The target, a NIPSNAP family containing protein from Actinomycetes: MLYEVREYMVIPGRLSTVIELFNEVTLGLFAKHEMDLVHIGRTWIGQESLNELVYTMRFNDLAEMESKWTAFLQDPEWIAAITAKEADGPLYQSIRRRLLDPGPFDVKAG

The starting antibody Fv: VH: EVQLQQSGPVLVKPGASVKISCKASGYTFTSSNMHWVRQSNGKSLEWIGRIIPVSDGTSYKHNFKDKASLTVDKSSSTAYMELHSLTSEDSAVYYCARLGLEYWGQGTTLTVSS VL: QAVVTQESALTTSPGETVTLTCRSSTGAITVLSQLNWVQEKPDHLFTGLIAGTRGRFPGVPARFSGSLIGDKAALTITGAQTEDEAIYFCALRENGQYVFGGGTKLTVL

The site centred on a target helix running through Ala31, Lys32 and His33, the following loop with Glu34 and Asp36, and a strand beginning at Val38. Target Arg58, Lys68 and Glu77 lay around it. Binder residues are marked VH or VL, with sequential numbering along each chain; unmarked residues are the target's. Every structure and every reported effect was computed, not measured. Each trial was compared with the reference, the best design so far, initially the starting Fv.

Trial 1 was VL Arg54→Trp, in CDR-L2. The arginine had packed against Asn23 and formed a salt bridge with Glu24. With this substitution, the target was predicted to find the binder a looser partner. The tryptophan lay against Leu27 instead, and the salt bridge from VH Glu102 to Lys32 also disappeared. New hydrophobic contact apparently did not repay the lost charge pairs.

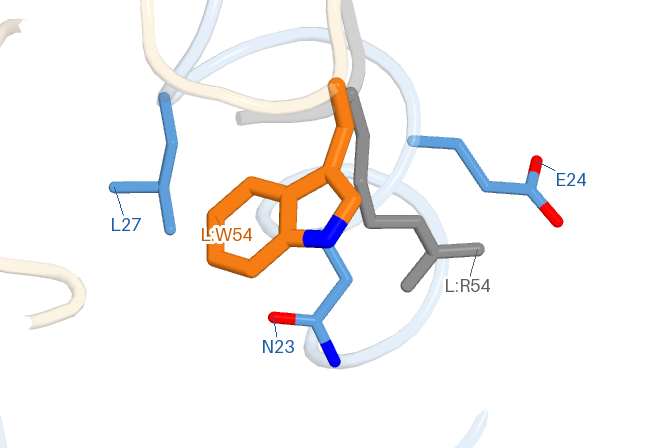
VL Arg54→Trp near Asn23, Glu24 and Leu27, with the old side chain gray, the new one orange and target residues blue. Here and below, any dashes link polar atoms that lie close in one sampled model; some don't hold up in repeat predictions, and the text doesn't count them.

Trial 2 combined VH Ser31→Tyr, VH Leu99→Val, VL Leu32→Arg and VL Arg93→Asn. The serine had grazed Ala71, VH Leu99 had rested on Lys32 and His33, and VL Leu32 on Leu37, Val38 and His39. VL Arg93 had hydrogen-bonded to the Glu34 backbone and paired with Asp36. The set was expected to lower affinity sharply. No reliable binding arrangement emerged. Placing a charge on a largely hydrophobic patch and removing the Asp36 pairing were both plausible causes.

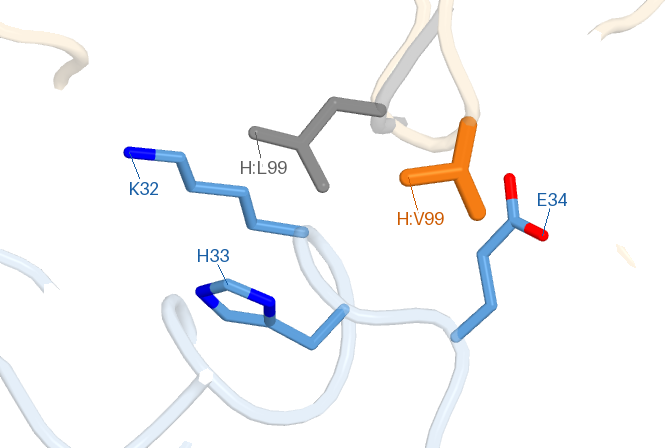
VH Leu99→Val laid onto the reference pose, beside Lys32, His33 and Glu34.

Trial 3 made VH Thr30→Val, where the threonine had only brushed Ser67. Effect on affinity: none expected. The valine made no consistent contact, suggesting that the hydroxyl mattered little at this edge. The threonine was retained.

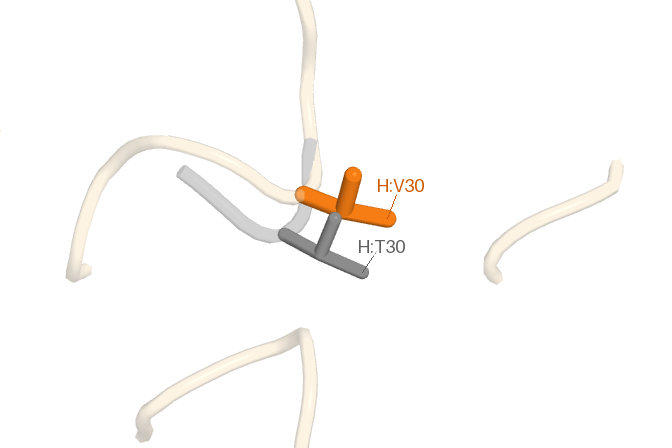
VH Thr30→Val, with no target residue near enough to draw.

Trial 4 brought together VH His35→Lys, VH Leu99→Glu, VL Arg54→Leu and VL Arg56→Asn. The histidine had hydrogen-bonded to Glu34, the leucine had lain on Lys32 and His33, VL Arg54 had paired with Glu24, and VL Arg56 had skimmed Glu77. The modelled binder became a far looser partner and could not be placed with confidence. Lysine near Glu34 and glutamate near Lys32 look complementary, but charges in a confined space also need suitable geometry. No single substitution could be blamed.

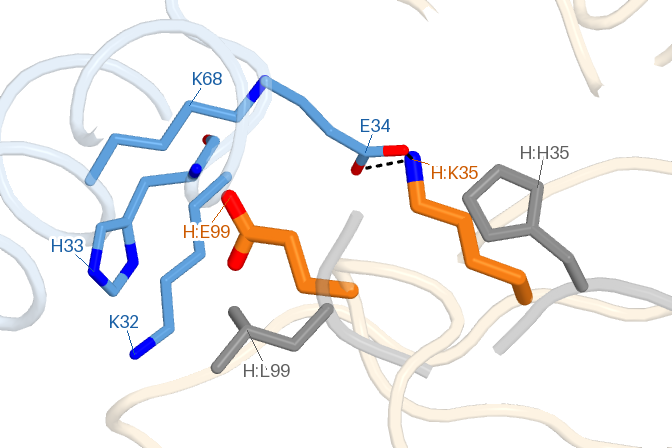
VH Leu99→Glu and VH His35→Lys with Lys32, His33, Glu34 and Lys68.

Trial 5 comprised VH His35→Asp, VH Leu99→Ile, VL Gly55→Met and VL Tyr98→Glu. The histidine and tyrosine had both hydrogen-bonded to Glu34, the leucine had met Lys32 and His33, and the glycine had just reached Glu24 and Gly28. These substitutions were expected to reduce affinity greatly. The complex was too uncertain to read, but surrounding Glu34 with carboxylates in place of hydrogen-bond donors would probably repel it.

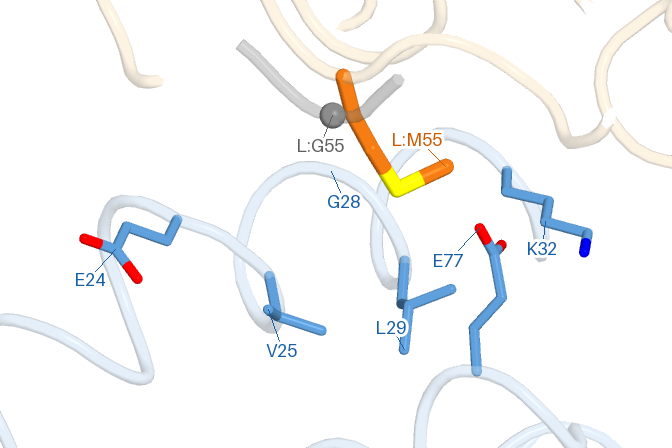
VL Gly55→Met near Glu24, Gly28, Lys32 and Glu77.

Trial 6 was VL Ala51→Arg, at a framework position nestled against Ala31 and Lys32. Predicted effect on affinity: detrimental. The arginine kept those contacts, reached Gly28 and formed a salt bridge with Glu77. However, it brought positive charge close to Lys32, which lost its bridge to VH Glu102. That disturbance probably outweighed the new pairing.

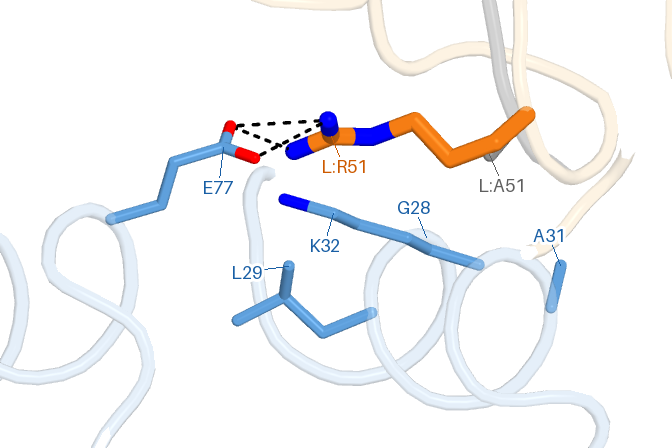
VL Ala51→Arg among Gly28, Ala31, Lys32 and Glu77.

Trial 7 tested VL Arg93→Lys, in CDR-L3. The arginine had lain along Glu34, bonded to its backbone and paired with Asp36, despite the nearby positive Lys68. The target was predicted to find this variant a much looser partner. No dependable pose was found. Charge alone seemed insufficient: arginine's flat guanidinium can donate hydrogen bonds across a wider span than lysine's amine.

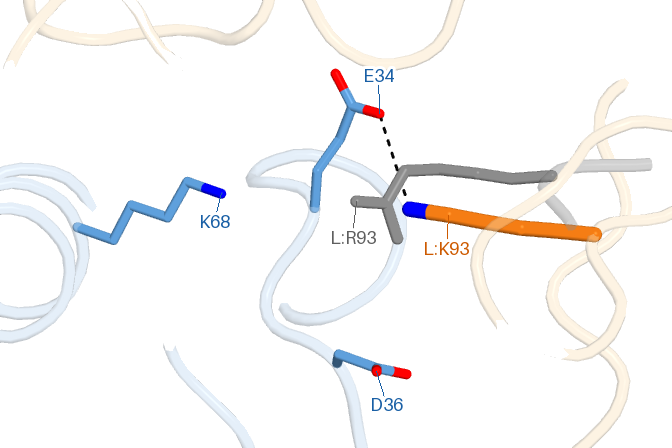
VL Arg93→Lys beside Glu34, Asp36 and Lys68.

Trial 8 made VL Arg93→Tyr, replacing the same link to Glu34 and Asp36. It was expected to lower affinity severely. Again the binding arrangement was unresolved. Tyrosine can pack and donate a hydrogen bond but cannot form a salt bridge, so the position appeared to need arginine's shape and charge together.

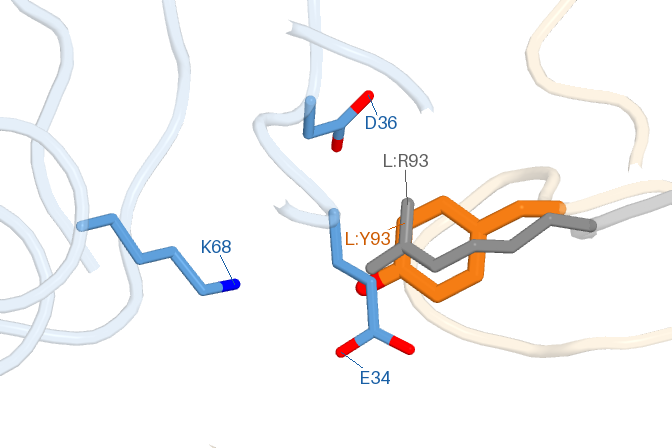
VL Arg93→Tyr beside Glu34, Asp36 and Lys68.

Trial 9 joined VH Ser31→Ala, VH Asn33→Gln, VL Val31→Leu and VL Arg93→Pro. The old residues had respectively grazed Ala71, hydrogen-bonded to Glu34, brushed Leu27, and held Glu34 and Asp36. Predicted effect on affinity: detrimental. The binder adopted a different pose, with VH Gln33 against Leu73, VH Ala31 lightly touching that residue and others nearby, and neither new VL residue in steady contact. Losing the arginine may have released the original pose, although this trial did not isolate it.

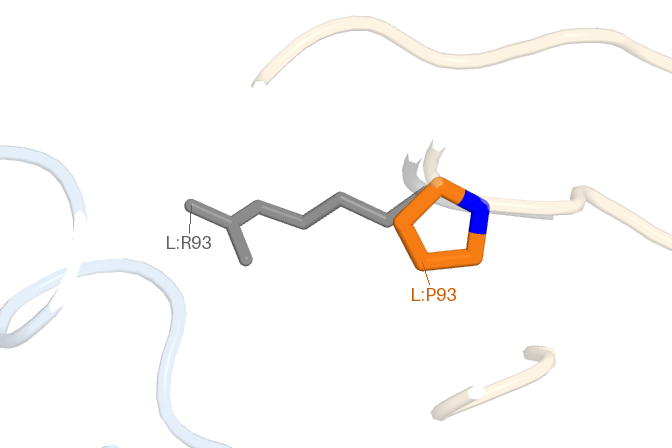
VL Arg93→Pro, with the old binder laid onto the variant's pose and no target residue near enough to draw.

Trial 10 was VL Tyr98→Trp. The tyrosine had packed against Glu34 and hydrogen-bonded to it. With tryptophan, the binder was modelled as a far looser partner and had no trustworthy placement. The indole is bulkier and carries its donor elsewhere, so it probably could not reproduce the bond made by the tyrosine hydroxyl.

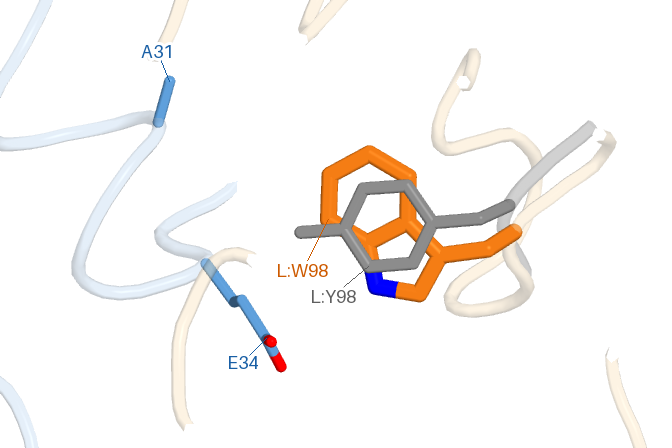
VL Tyr98→Trp near Ala31 and Glu34.

Trial 11 introduced VH Leu99→Pro in CDR-H3, where the leucine had rested on Lys32 and His33. This was expected to leave affinity essentially intact, and it was not kept. The proline packed against Glu34 instead, while VH Asn33 lost its hydrogen bond to that residue. Neither that bond nor the leucine's particular contacts seemed indispensable.

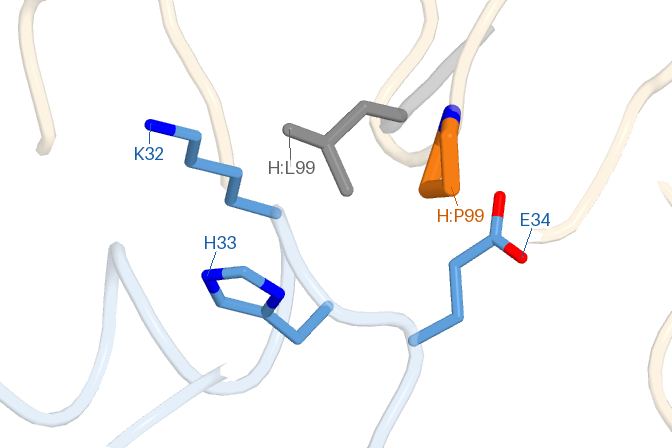
VH Leu99→Pro beside Lys32, His33 and Glu34.

Trial 12 made VL Pro58→Tyr, at a proline lying against Glu77. Effect on affinity: none expected. The tyrosine preserved the packing and added a backbone hydrogen bond to Glu77, perhaps worth little at the rim, where water competes. The reference stayed the same.

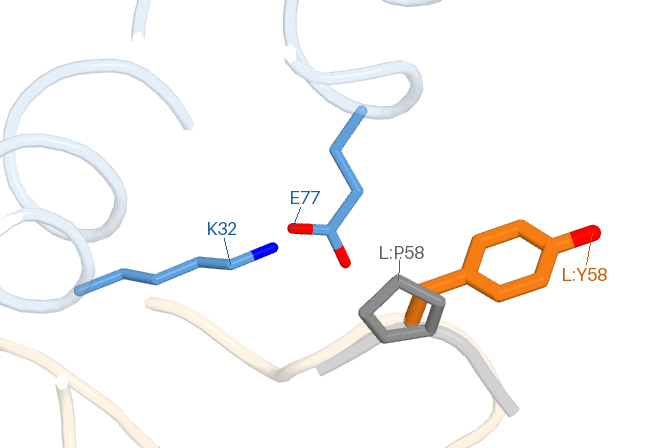
VL Pro58→Tyr near Lys32 and Glu77.

Trial 13 combined VH Gly100→Gln, VL Leu32→Met, VL Asn36→Ser and VL Tyr98→Asp. The glycine backbone had hydrogen-bonded to Lys32 and Glu34, the leucine had covered Leu37 through His39, the asparagine had grazed Ala31, and the tyrosine had bonded to Glu34. The target was predicted to find this a much looser partner. No credible pose resulted. An acid facing Glu34, or a side chain crowding the close backbone approach, could have been responsible.

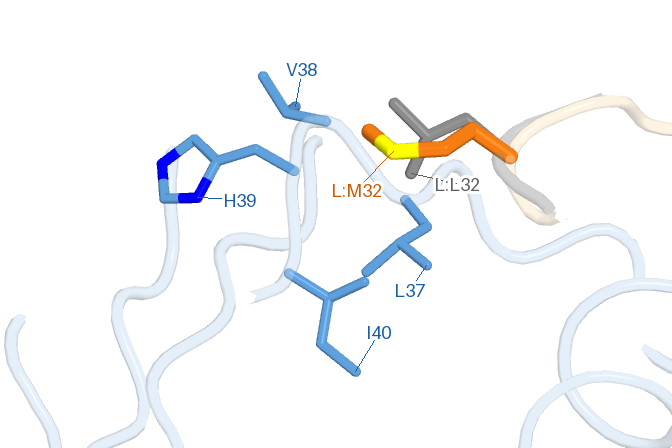
VL Leu32→Met laid onto the reference pose, beside Leu37, Val38, His39 and Ile40.

Trial 14 comprised VH Asn33→Asp, VL Phe57→His, VL Asn95→Asp and VL Gln97→Arg. VH Asn33 had hydrogen-bonded to Glu34 and the phenylalanine had packed against Lys32; the other two had no regular target contact. The set was expected to raise affinity, and all four were carried into the new reference. VH Asp33 formed a salt bridge with Lys68, though close to the like-charged Glu34, and VL Asp95 formed one with Arg58. VL His57 skimmed Glu77, VL Arg97 made no lasting contact, and VH Leu99 let go of His33. Pairing with the flanking basic residues was a likely source of the gain, but no substitution was tested alone.

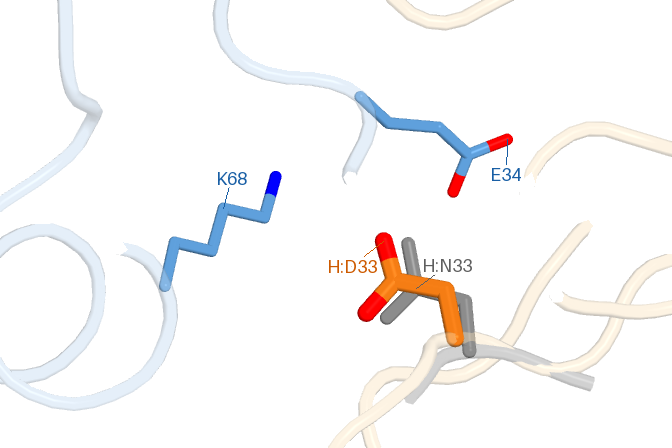
VH Asn33→Asp with Glu34 and Lys68.

Trial 15 added VH Tyr27→Asn, at a CDR-H1 position with no consistent target contact. Predicted effect on affinity: beneficial, and this design became the reference. The asparagine made no steady contact either, although VH Val54 now packed against Ala63. The loops may have settled differently, but direct contacts did not explain the gain.

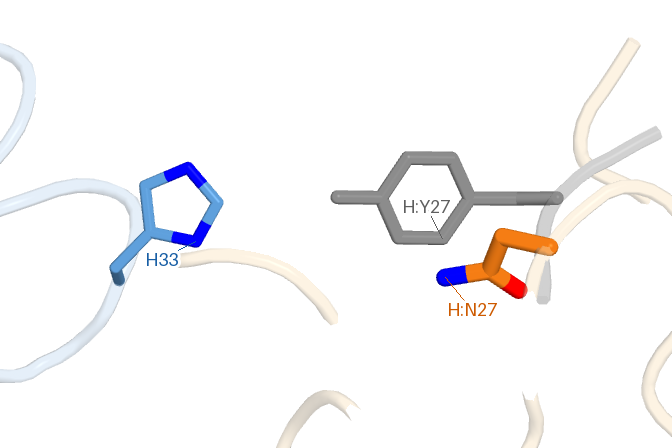
VH Tyr27→Asn with His33.

Trial 16 was VL Leu32→Ile, where the leucine lay across Leu37, Val38 and His39. The target was predicted to find the binder an essentially unchanged partner, so leucine stayed. Isoleucine kept Leu37 and Val38 but lost His39, suggesting that covering the aliphatic pair was enough.

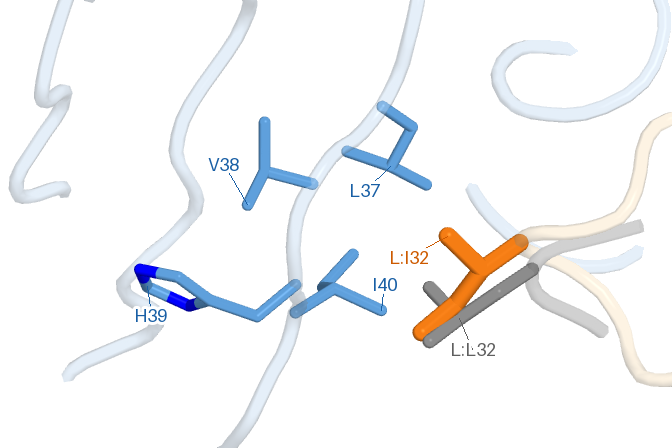
VL Leu32→Ile beside Leu37, Val38, His39 and Ile40.

Trial 17 combined VH His35→Asn, VH Gly100→Gln, VL Val31→Trp and VL Ala51→Gly. The histidine had bonded to Glu34 and the glycine to the Lys32 backbone, while the valine now packed against Leu27 and the alanine against Ala31 and Lys32. These substitutions were expected to lower affinity drastically. The binder could not be positioned reliably, perhaps because several close fits were altered at once.

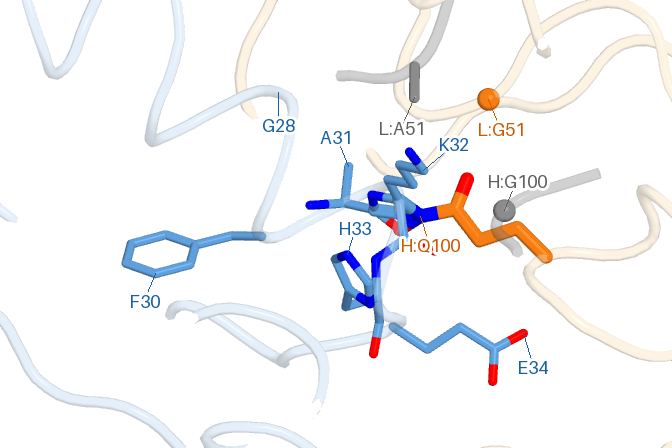
VH Gly100→Gln and VL Ala51→Gly near Ala31, Lys32, His33 and Glu34.

The best design came from trial 15 and carried VH Tyr27→Asn, VH Asn33→Asp, VL Phe57→His, VL Asn95→Asp and VL Gln97→Arg. It was predicted to bind far better than the start, with a confidently modelled interface in which VL His57 lay against Lys32.

Its sequence: VH: EVQLQQSGPVLVKPGASVKISCKASGNTFTSSDMHWVRQSNGKSLEWIGRIIPVSDGTSYKHNFKDKASLTVDKSSSTAYMELHSLTSEDSAVYYCARLGLEYWGQGTTLTVSS VL: QAVVTQESALTTSPGETVTLTCRSSTGAITVLSQLNWVQEKPDHLFTGLIAGTRGRHPGVPARFSGSLIGDKAALTITGAQTEDEAIYFCALREDGRYVFGGGTKLTVL

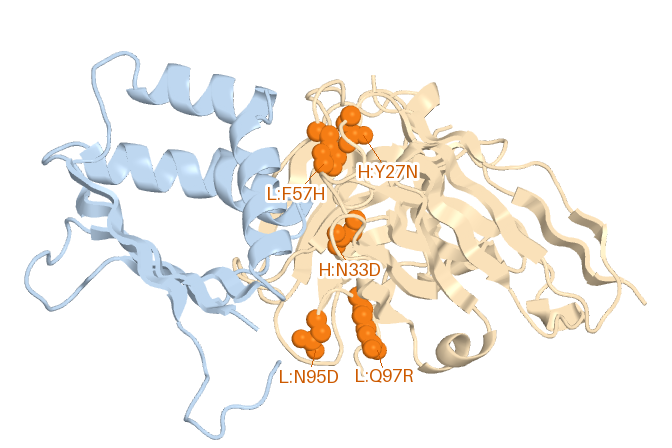
The final complex, with the target pale blue, the binder pale orange and side chains that differ from the start as orange spheres.

Overall, the predictions favored precise polar contacts around Glu34 and Asp36. The clearest preferences were arginine at VL 93 and tyrosine at VL 98, where even similar side chains fared much worse. VH His35 also bonded to Glu34, and VH Gly100 to the Lys32 backbone; both seemed worth preserving, although they were changed only in combinations.

Along the helix, the predictions favored small VL Ala51 over arginine, VL Arg54 over tryptophan, and an undisturbed bridge from VH Glu102 to Lys32. Leucine or isoleucine at VL 32 suited Leu37 and Val38. Aspartates at VH 33 and VL 95, facing Lys68 and Arg58, were favored as part of a group, and asparagine at VH 27 helped for unclear reasons. VH 30, VH 99 and VL 58 each tolerated a substitution. The changes to avoid were added positive charge beside Lys32, acids replacing the Glu34 donors at VH 35 and VL 98, and any loss of the arginine linking Glu34 to Asp36.